# A minibinder for a pyridoxamine 5'-phosphate oxidase domain protein

The target was a pyridoxamine 5'-phosphate oxidase N-terminal domain-containing protein.

Target sequence: MTTLPPSTHRLFETDSYATFITTNADGTPQVSLMWISRDGDDLVFGAEDFRVKTRNLRRDPRITVVVHDDRNTPEGLRQHLVVRGTVTFHGPDIVDEWAAFMDEQSHRYLGTDFPFPNRFTKTGVIGRIKPERVTGIGPWAG

Its site included a hydrophobic loop, Phe114–Pro117, flanked by Leu110 and Asn118. Strand residues Gln30–Met34, the aromatics Tyr17 and Trp35, acidic Asp15 and the Arg51–Lys53 stretch formed most of the remainder.

The binder was a helical miniprotein of 74 residues.

Starting sequence: MTKKETIKMYGQQFYDLLKAHVPDMTEEEVKAHAAGAEKALELRMPGVPEENDEGIPAKDPFVQKLLQIVSMFQ

This is the structural model for those sequences.
């Protein structure tokens, strides 16, 4: 079982977007930017069940997540975290729980409760990424 | 440009970005989500005077964070 090194934790306390890389049915990558949070040694995110990324992950649960840092190594290299793992989903039909989850993330990213109309969606899922490999450039990679 | 006009401008930009990058989203959904973006801007800007709001720069970190939400709907 791979854990998230403590040096990664601050990346999940900021408003930085994560790059999500999932696998399309034809094997090509689907790339998007997402709000991301840490729950212990796992990463969690909110999505709707019908989105491309969710359908991809239900077919092939492998994900790569990249979070860019605003710090450089002593040598001047821009730091970034790469987490490879697998996703399981909680939901759909978790309206109140999803709204509360999205509000919490929204306070981190926007400073307010989640302002979009899908806050009350019945299609909301919470994805849980279990890390399997942690790489990149920074104190977490080495 | 007034605060209200600036909010509408970025709401329209959010609308345009959804149309371009989330083509499966219905017109009704796009409009509703653009209104959500306007709401986020309105809540962010209570400290900006109406008469001094010549617009929020395109590189404003909050606007960039807000507009990027379009990617989450893909």
């Amino acid at each position: 079982m791979t854990t998230l090194p403590p040096s990664t934790h601050r990346l999940f306390e900021t408003d930085s977007y994560a790059t999500f890389i999932t696998t399309n049915a034809d094997g090509t990558p689907q790339v998007s930017l997402m709000w991301i949070s840490r729950d212990g040694d796992d990463l969690v995110f909110g999505a709707e069940d019908f989105r491309v990324k969710t359908r991809n992950l239900r077919r092939d649960p492998r994900i790569t997540v990249v979070v860019h840092d605003d710090r450089n190594t002593p040598e001047g290299l821009r730091q970034h975290l790469v987490v490879r793992g697998t996703v399981t989903f909680h939901g759909p039909d978790i309206v109140d729980e999803w709204a509360a989850f999205m509000d919490e993330q929204s306070h981190r990213y926007l400073g307010t409760d989640f302002p979009f109309p899908n806050r009350f969606t019945k299609t909301g899922v919470i994805g849980r990424i279990k890390p399997e490999r942690v790489t990149g450039i920074g104190p977490w990679a080495g | 440009m007034t605060k209200k006009e600036t909010i509408k401008m970025y709401g329209q930009q959010f609308y345009d970005l959804l149309k371009a990058h989330v083509p499966d989203m219905t017109e009704e959904e796009v409009k509703a989500h653009a209104a959500g973006a306007e709401k986020a801007l309105e809540l962010r800007m209570p400290g900006v005077p109406e008469e001094n709001d010549e617009g929020i720069p395109a590189k404003d970190p909050f606007v960039q964070k807000l507009l990027q939400i379009v990617s989450m709907f893909q």

All structures and outcomes here were computed predictions, and binding was never measured. Each round mutated the best design so far, called the parent.

## Round 1: His33→Tyr, Phe73→Trp

His33, in binder helix 2, lay against target Phe116 and Pro117, while Phe73, in helix 3, met target Arg51. Enlarging both rings was predicted to stabilize the complex, and the variant became the parent. Tyr33 additionally reached target Asn118, and Trp73 reached target Phe116. Fuller coverage of that loop probably helped, though neither mutation was tested alone.

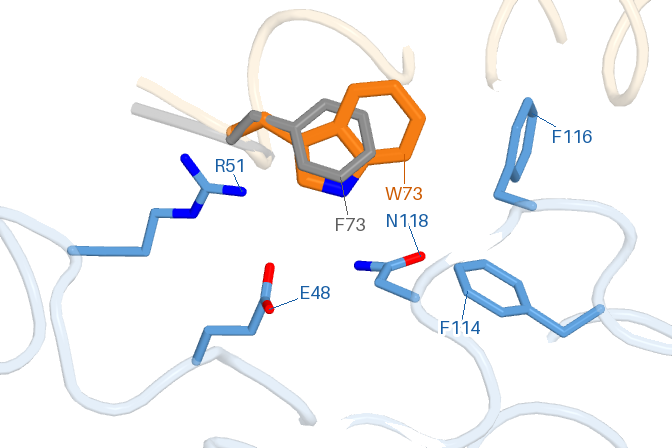
Phe73→Trp (old side chain gray, new orange) with target residues in blue, including Arg51 and Phe116. Each close-up shows one of several predicted models, with close polar atoms joined by dashes; some don't hold up in repeat predictions, and the text doesn't count them.

## Round 2: Gly36→Ile, Ile69→Val, Ser71→Ala

Gly36, in helix 2, grazed target Pro115 and Phe116. In helix 3, Ile69 contacted target Tyr17, Trp35 and Phe116, and Ser71 hydrogen-bonded to the backbone of target Leu33. The result was a large predicted loss. Ala71 lacked the hydroxyl for that bond, and Ile36 met target Pro117 while other helix 2 contacts disappeared, suggesting crowding.

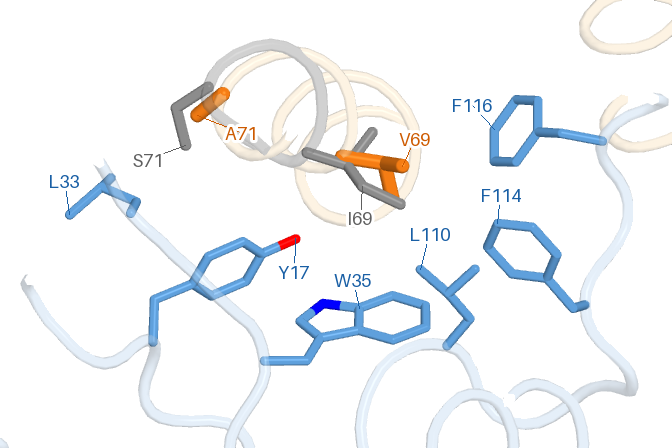
Ile69→Val and Ser71→Ala near target Tyr17, Leu33, Trp35 and Phe116.

## Round 3: His21→Asn, Gly36→Ala, Ile69→Val

His21, in helix 1, had no lasting target contact, Gly36 skimmed the hydrophobic loop, and Ile69 rested on target Trp35 and Phe116. This combination brought a predicted gain and became the parent. Ala36 settled against target Phe116, Val69 kept its predecessor's partners, and Asn21 remained uninvolved. A methyl group at position 36 may have filled a small gap while favoring the helix, but its contribution was not isolated.

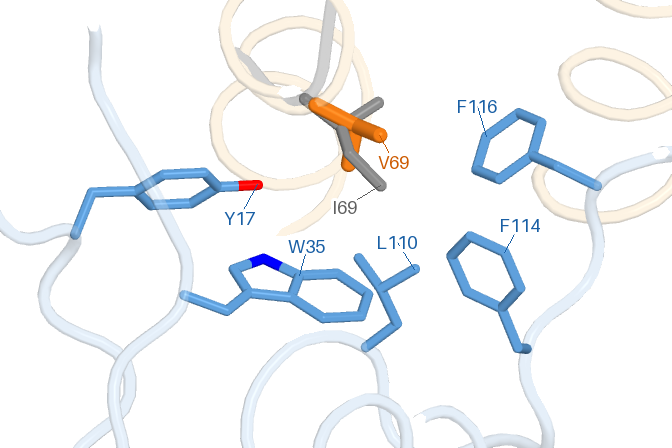
Ile69→Val among target Tyr17, Trp35 and Phe116.

## Round 4: Ala20→Lys, Gln68→Asn

Ala20, in helix 1, had no regular partner, whereas Gln68, in helix 3, leaned on target Tyr17 and Leu33. The pair was predicted to destabilize the complex. Lys20 found no partner either, and the shorter Asn68 kept only Leu33. Binder Lys65 and Val69 also lost contacts with target Tyr17, though which mutation was responsible remained unclear.

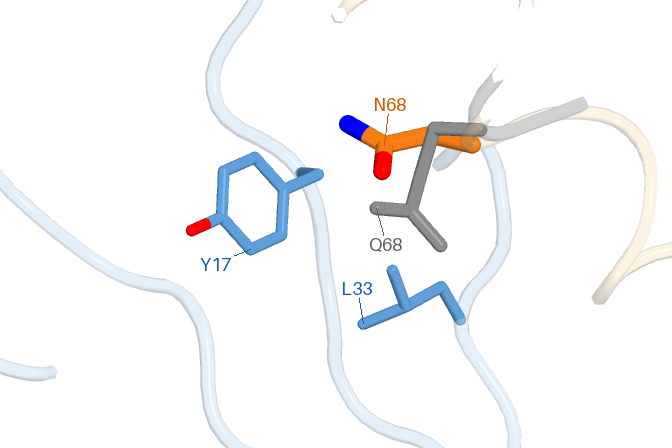
Gln68→Asn beside target Tyr17 and Leu33.

## Round 5: Leu66→Phe, Gln68→Thr, Trp73→Phe

Along helix 3, Leu66 touched target Leu110 and Phe116, Gln68 target Tyr17 and Leu33, and Trp73 target Arg51 and Phe116. Predicted stability was essentially unchanged, and the parent stayed. Each replacement kept the same partners, suggesting some freedom in side-chain size here.

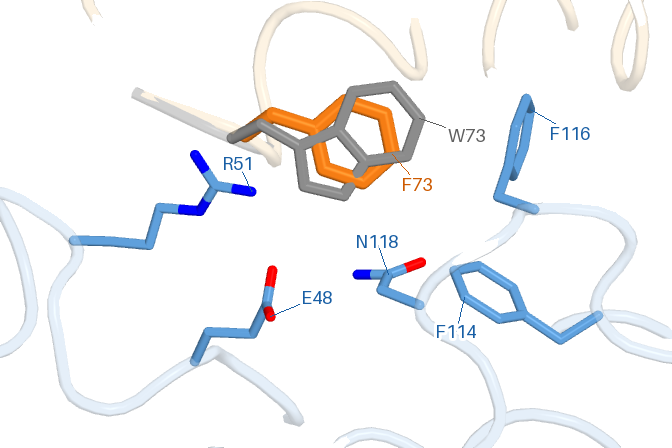
Trp73→Phe with target Arg51, Phe114 and Phe116.

## Round 6: Tyr33→Lys, Arg44→His

Tyr33 covered target Phe116–Asn118, and Arg44, farther along helix 2, brushed target Leu110. A large predicted loss followed. The binder could not be placed reliably, so its new contacts were unknown. A flexible, charged lysine was plausibly a poor substitute for a ring against phenylalanine and proline.

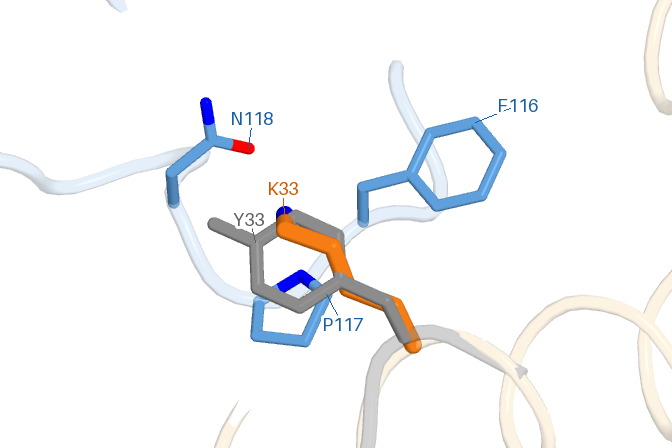
Tyr33→Lys, overlaid on the parent's pose, with target Phe116, Pro117 and Asn118.

## Round 7: Tyr33→Met, Lys65→Tyr, Trp73→His

Tyr33 and Trp73 both contacted target Phe116, while Lys65, in helix 3, formed a salt bridge with target Asp15. These mutations were predicted to destabilize the complex strongly. Tyr65 hydrogen-bonded to Asp15 but could not pair charges with it. Met33 lost target Asn118, and His73 traded Phe116 for a hydrogen bond to Asn118. Both the missing charge and the reduced aromatic surface may have mattered.

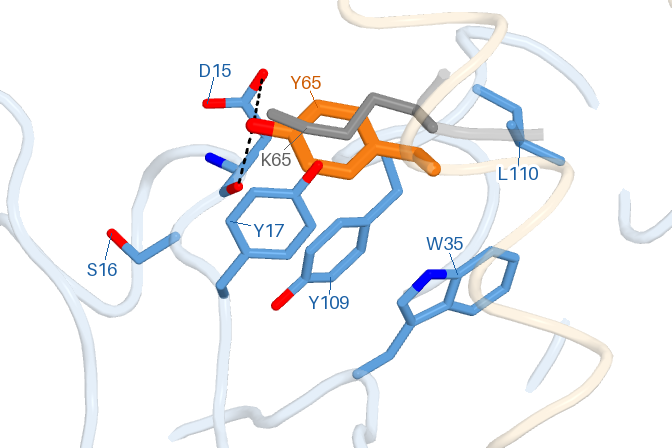
Lys65→Tyr near target Asp15, Tyr17 and Tyr109.

## Round 8: Ala37→Phe, Gln68→Asn

Ala37, in helix 2, only grazed target Phe116, and Gln68 spanned target Tyr17 and Leu33. The prediction was about neutral, leaving the parent in place. Phe37 stayed peripheral, Asn68 this time kept Tyr17, and Val69 gained target Leu110. Binder Lys65 lost hydrogen bonds but retained its salt bridge, suggesting that those bonds were not essential.

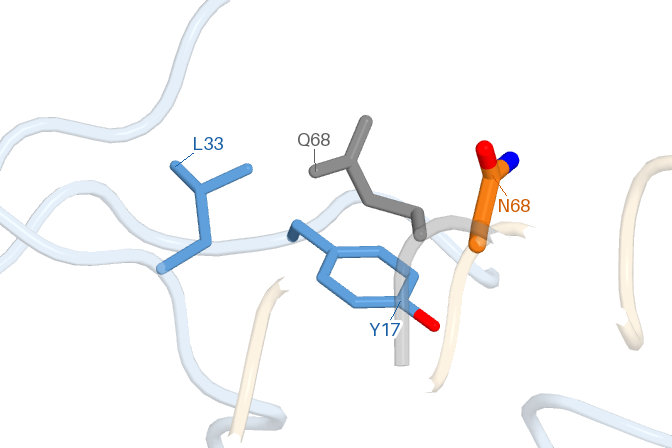
Gln68→Asn with target Tyr17 and Leu33.

## Round 9: Ala32→Trp, Lys65→Tyr

Ala32, in helix 2, sat at the edge of target Pro117, and Lys65 engaged target Asp15 and Tyr17. The predicted loss was large, and no dependable binding arrangement emerged. Removing the charge, or crowding the loop with tryptophan, could have been responsible.

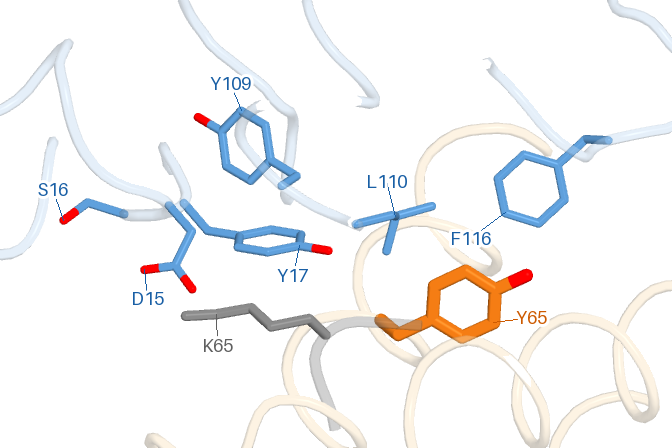
Lys65→Tyr beside target Asp15, Ser16 and Tyr17.

## Round 10: Phe14→Leu, Arg44→Ile, Gln68→Arg

Phe14 reached from helix 1 to target Phe116, Arg44 skimmed target Leu110, and Gln68 met target Tyr17 and Leu33. Together the mutations were predicted to destabilize the complex severely. The binder's position became too uncertain to assign contacts. Loss of the aromatic pairing with Phe116 was one possible cause.

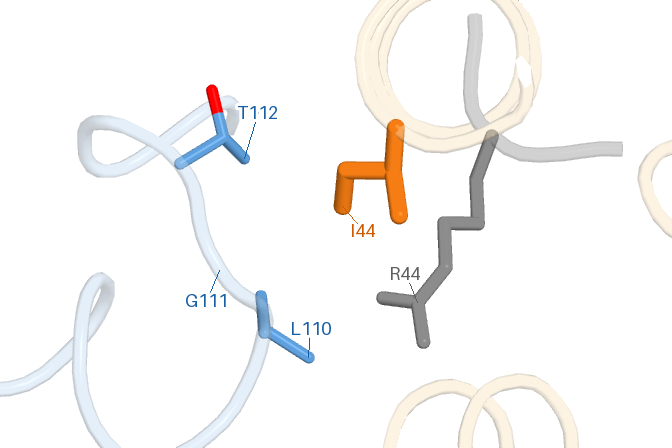
Arg44→Ile near target Leu110, Gly111 and Thr112.

## Round 11: Tyr33→His, Trp73→Phe

Tyr33, on target Phe116–Asn118, and Trp73, on target Arg51 and Phe116, reverted to their starting identities. This produced a large predicted loss. His33 fell short of Asn118, and Phe73 no longer rested on Arg51, although its backbone hydrogen bond survived. Because Phe73 had been tolerated in round 5, position 33 was the likelier cause.

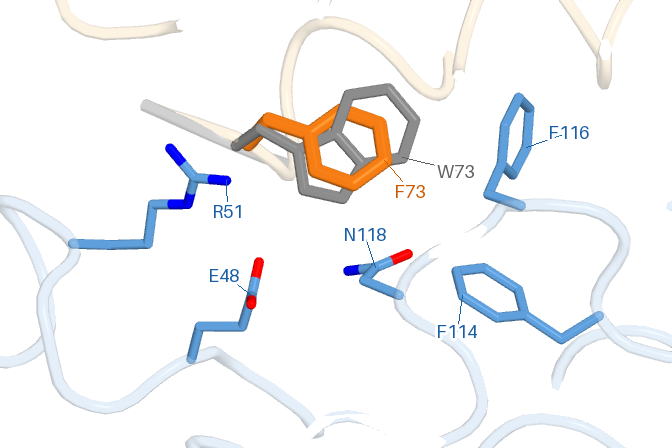
Trp73→Phe among target Arg51, Phe116 and Asn118.

## Round 12: Tyr33→Asn, Ala37→His

Tyr33 lay along target Phe116–Asn118, with Ala37 just within reach of Phe116. The variant was predicted to destabilize the complex greatly and had no trustworthy placement. A small, polar asparagine probably could not replace the ring's broad surface.

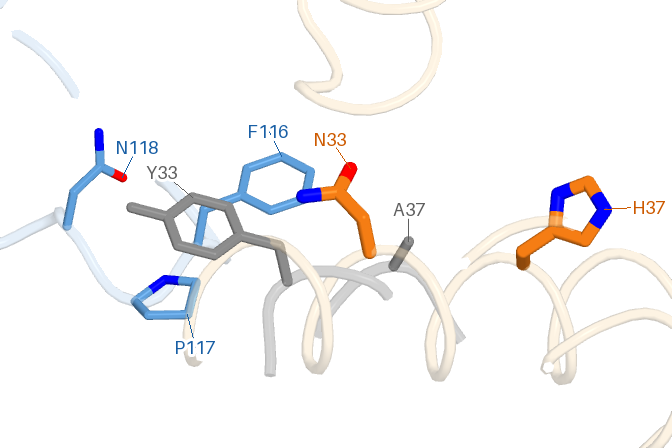
Tyr33→Asn and Ala37→His, overlaid on the parent's pose, with target Phe116, Pro117 and Asn118.

## Round 13: Tyr33→Phe, Ala36→Met

Tyr33 and Ala36 shared target Phe116 as a partner. Replacing them gave a predicted loss. Phe33 preserved the tyrosine's contacts, but Met36 shifted to target Pro115 and Pro117, and binder Ala40 lost Pro115. As in round 2, bulk at position 36 may have displaced helix 2, although the missing hydroxyl could also have contributed.

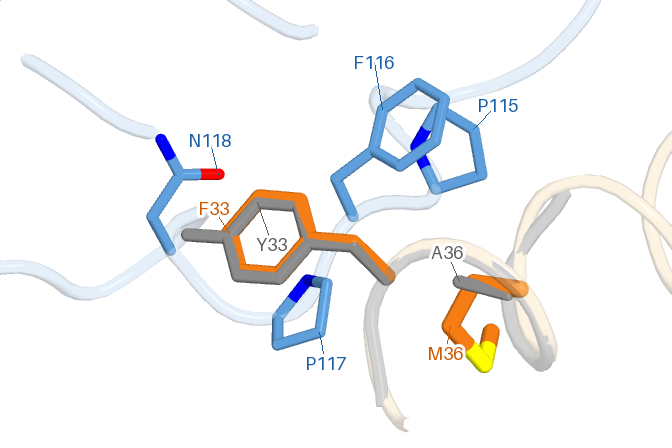
Tyr33→Phe and Ala36→Met along target Pro115–Asn118.

## Round 14: Ala40→Phe, Lys65→Val, Gln74→Asp

Ala40, in helix 2, touched target Pro115, Lys65 paired with target Asp15, and terminal Gln74 made a main-chain hydrogen bond with target Val52. The outcome was a large predicted loss, with the binder's placement unresolved. Valine could not form the salt bridge, and phenylalanine may have been too large beside Pro115.

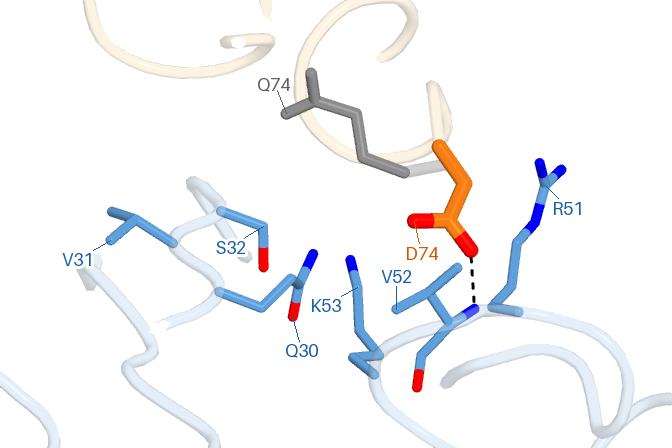
Gln74→Asp near target Arg51, Val52 and Lys53.

## Round 15: Phe14→Leu, Arg44→Leu

Phe14 contacted target Phe116, while Arg44 made only glancing contact with target Leu110. The leucines were predicted to destabilize the complex sharply, leaving no reliable interface to inspect. As in round 10, the same positions changed together, so the ring's contribution could not be separated from a possible structural role for the arginine.

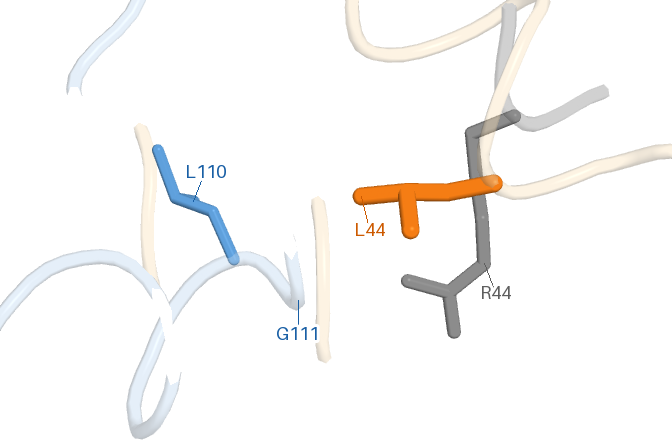
Arg44→Leu beside target Leu110 and Gly111.

## Round 16: Ala40→Met, Trp73→Gln

Ala40 sat against target Pro115, and Trp73 against target Arg51 and Phe116. A predicted loss resulted. The binder adopted a different pose, with Met40 disengaged and Gln73 on target His80, Gly136 and Ile137. Added bulk at position 40 or removal of the ring at 73 may have disfavored the original arrangement.

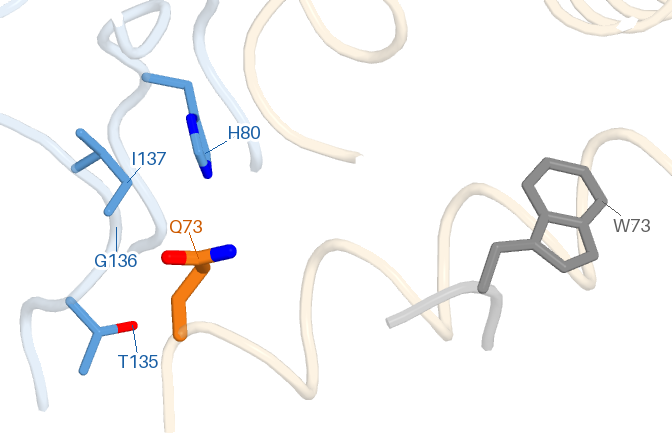
Trp73→Gln, with the parent overlaid on the variant's pose, near target His80, Gly136 and Ile137.

## Round 17: Phe62→Ile, Gln74→Tyr

Phe62, in helix 3, rested on target Leu110, and Gln74 bonded to the backbone of target Val52. The predicted loss was large. Ile62 kept Leu110, but Tyr74 exchanged Val52 for target Ser32 and Lys53, while binder Val69 and Met72 lost contacts with target Tyr17. The rearranged terminus may have unsettled helix 3.

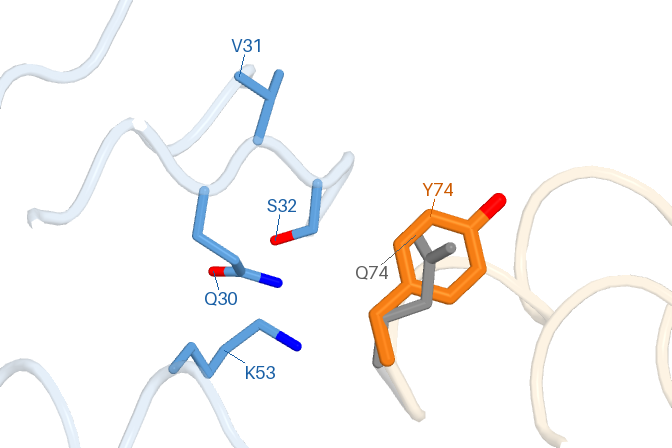
Gln74→Tyr with target Gln30, Val31, Ser32 and Lys53.

## The design with His21→Asn, His33→Tyr, Gly36→Ala, Ile69→Val and Phe73→Trp

The round 3 design was the best overall, with a confidently modelled interface and a large predicted gain over the start.

Final sequence: MTKKETIKMYGQQFYDLLKANVPDMTEEEVKAYAAAAEKALELRMPGVPEENDEGIPAKDPFVQKLLQVVSMWQ

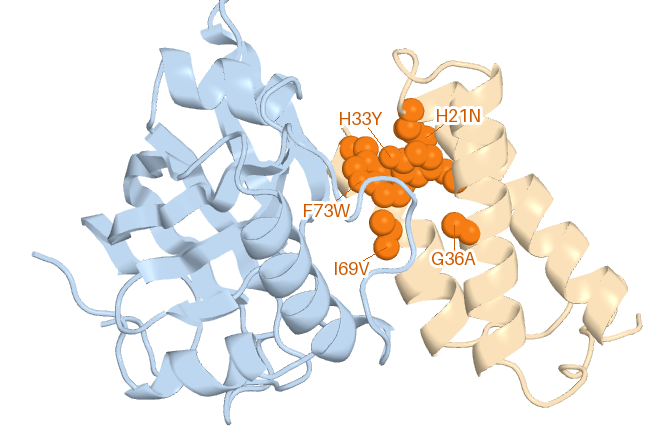
The final complex, with the target pale blue, the binder pale orange and side chains changed from the start as orange spheres.

## What the target wanted from a binder

The predictions favored surrounding target Phe116 with aromatic binder residues: Phe14, Tyr33, and tryptophan or phenylalanine at 73. Small alanines suited binder positions 36 and 40, close against the same loop. On helix 3, they favored hydrophobic side chains at 62, 66, 69 and 72, Lys65 opposite target Asp15, and Ser71 and Gln74 bonding to the target backbone. Binder positions 37, 66 and 68 tolerated some substitutions.

Since mutations always came in combination, these preferences remained inferences. The predictions argued against bulk at binder positions 36 and 40, removing the charge at 65, and replacing Tyr33, Gln74, or Phe14 and Arg44 together.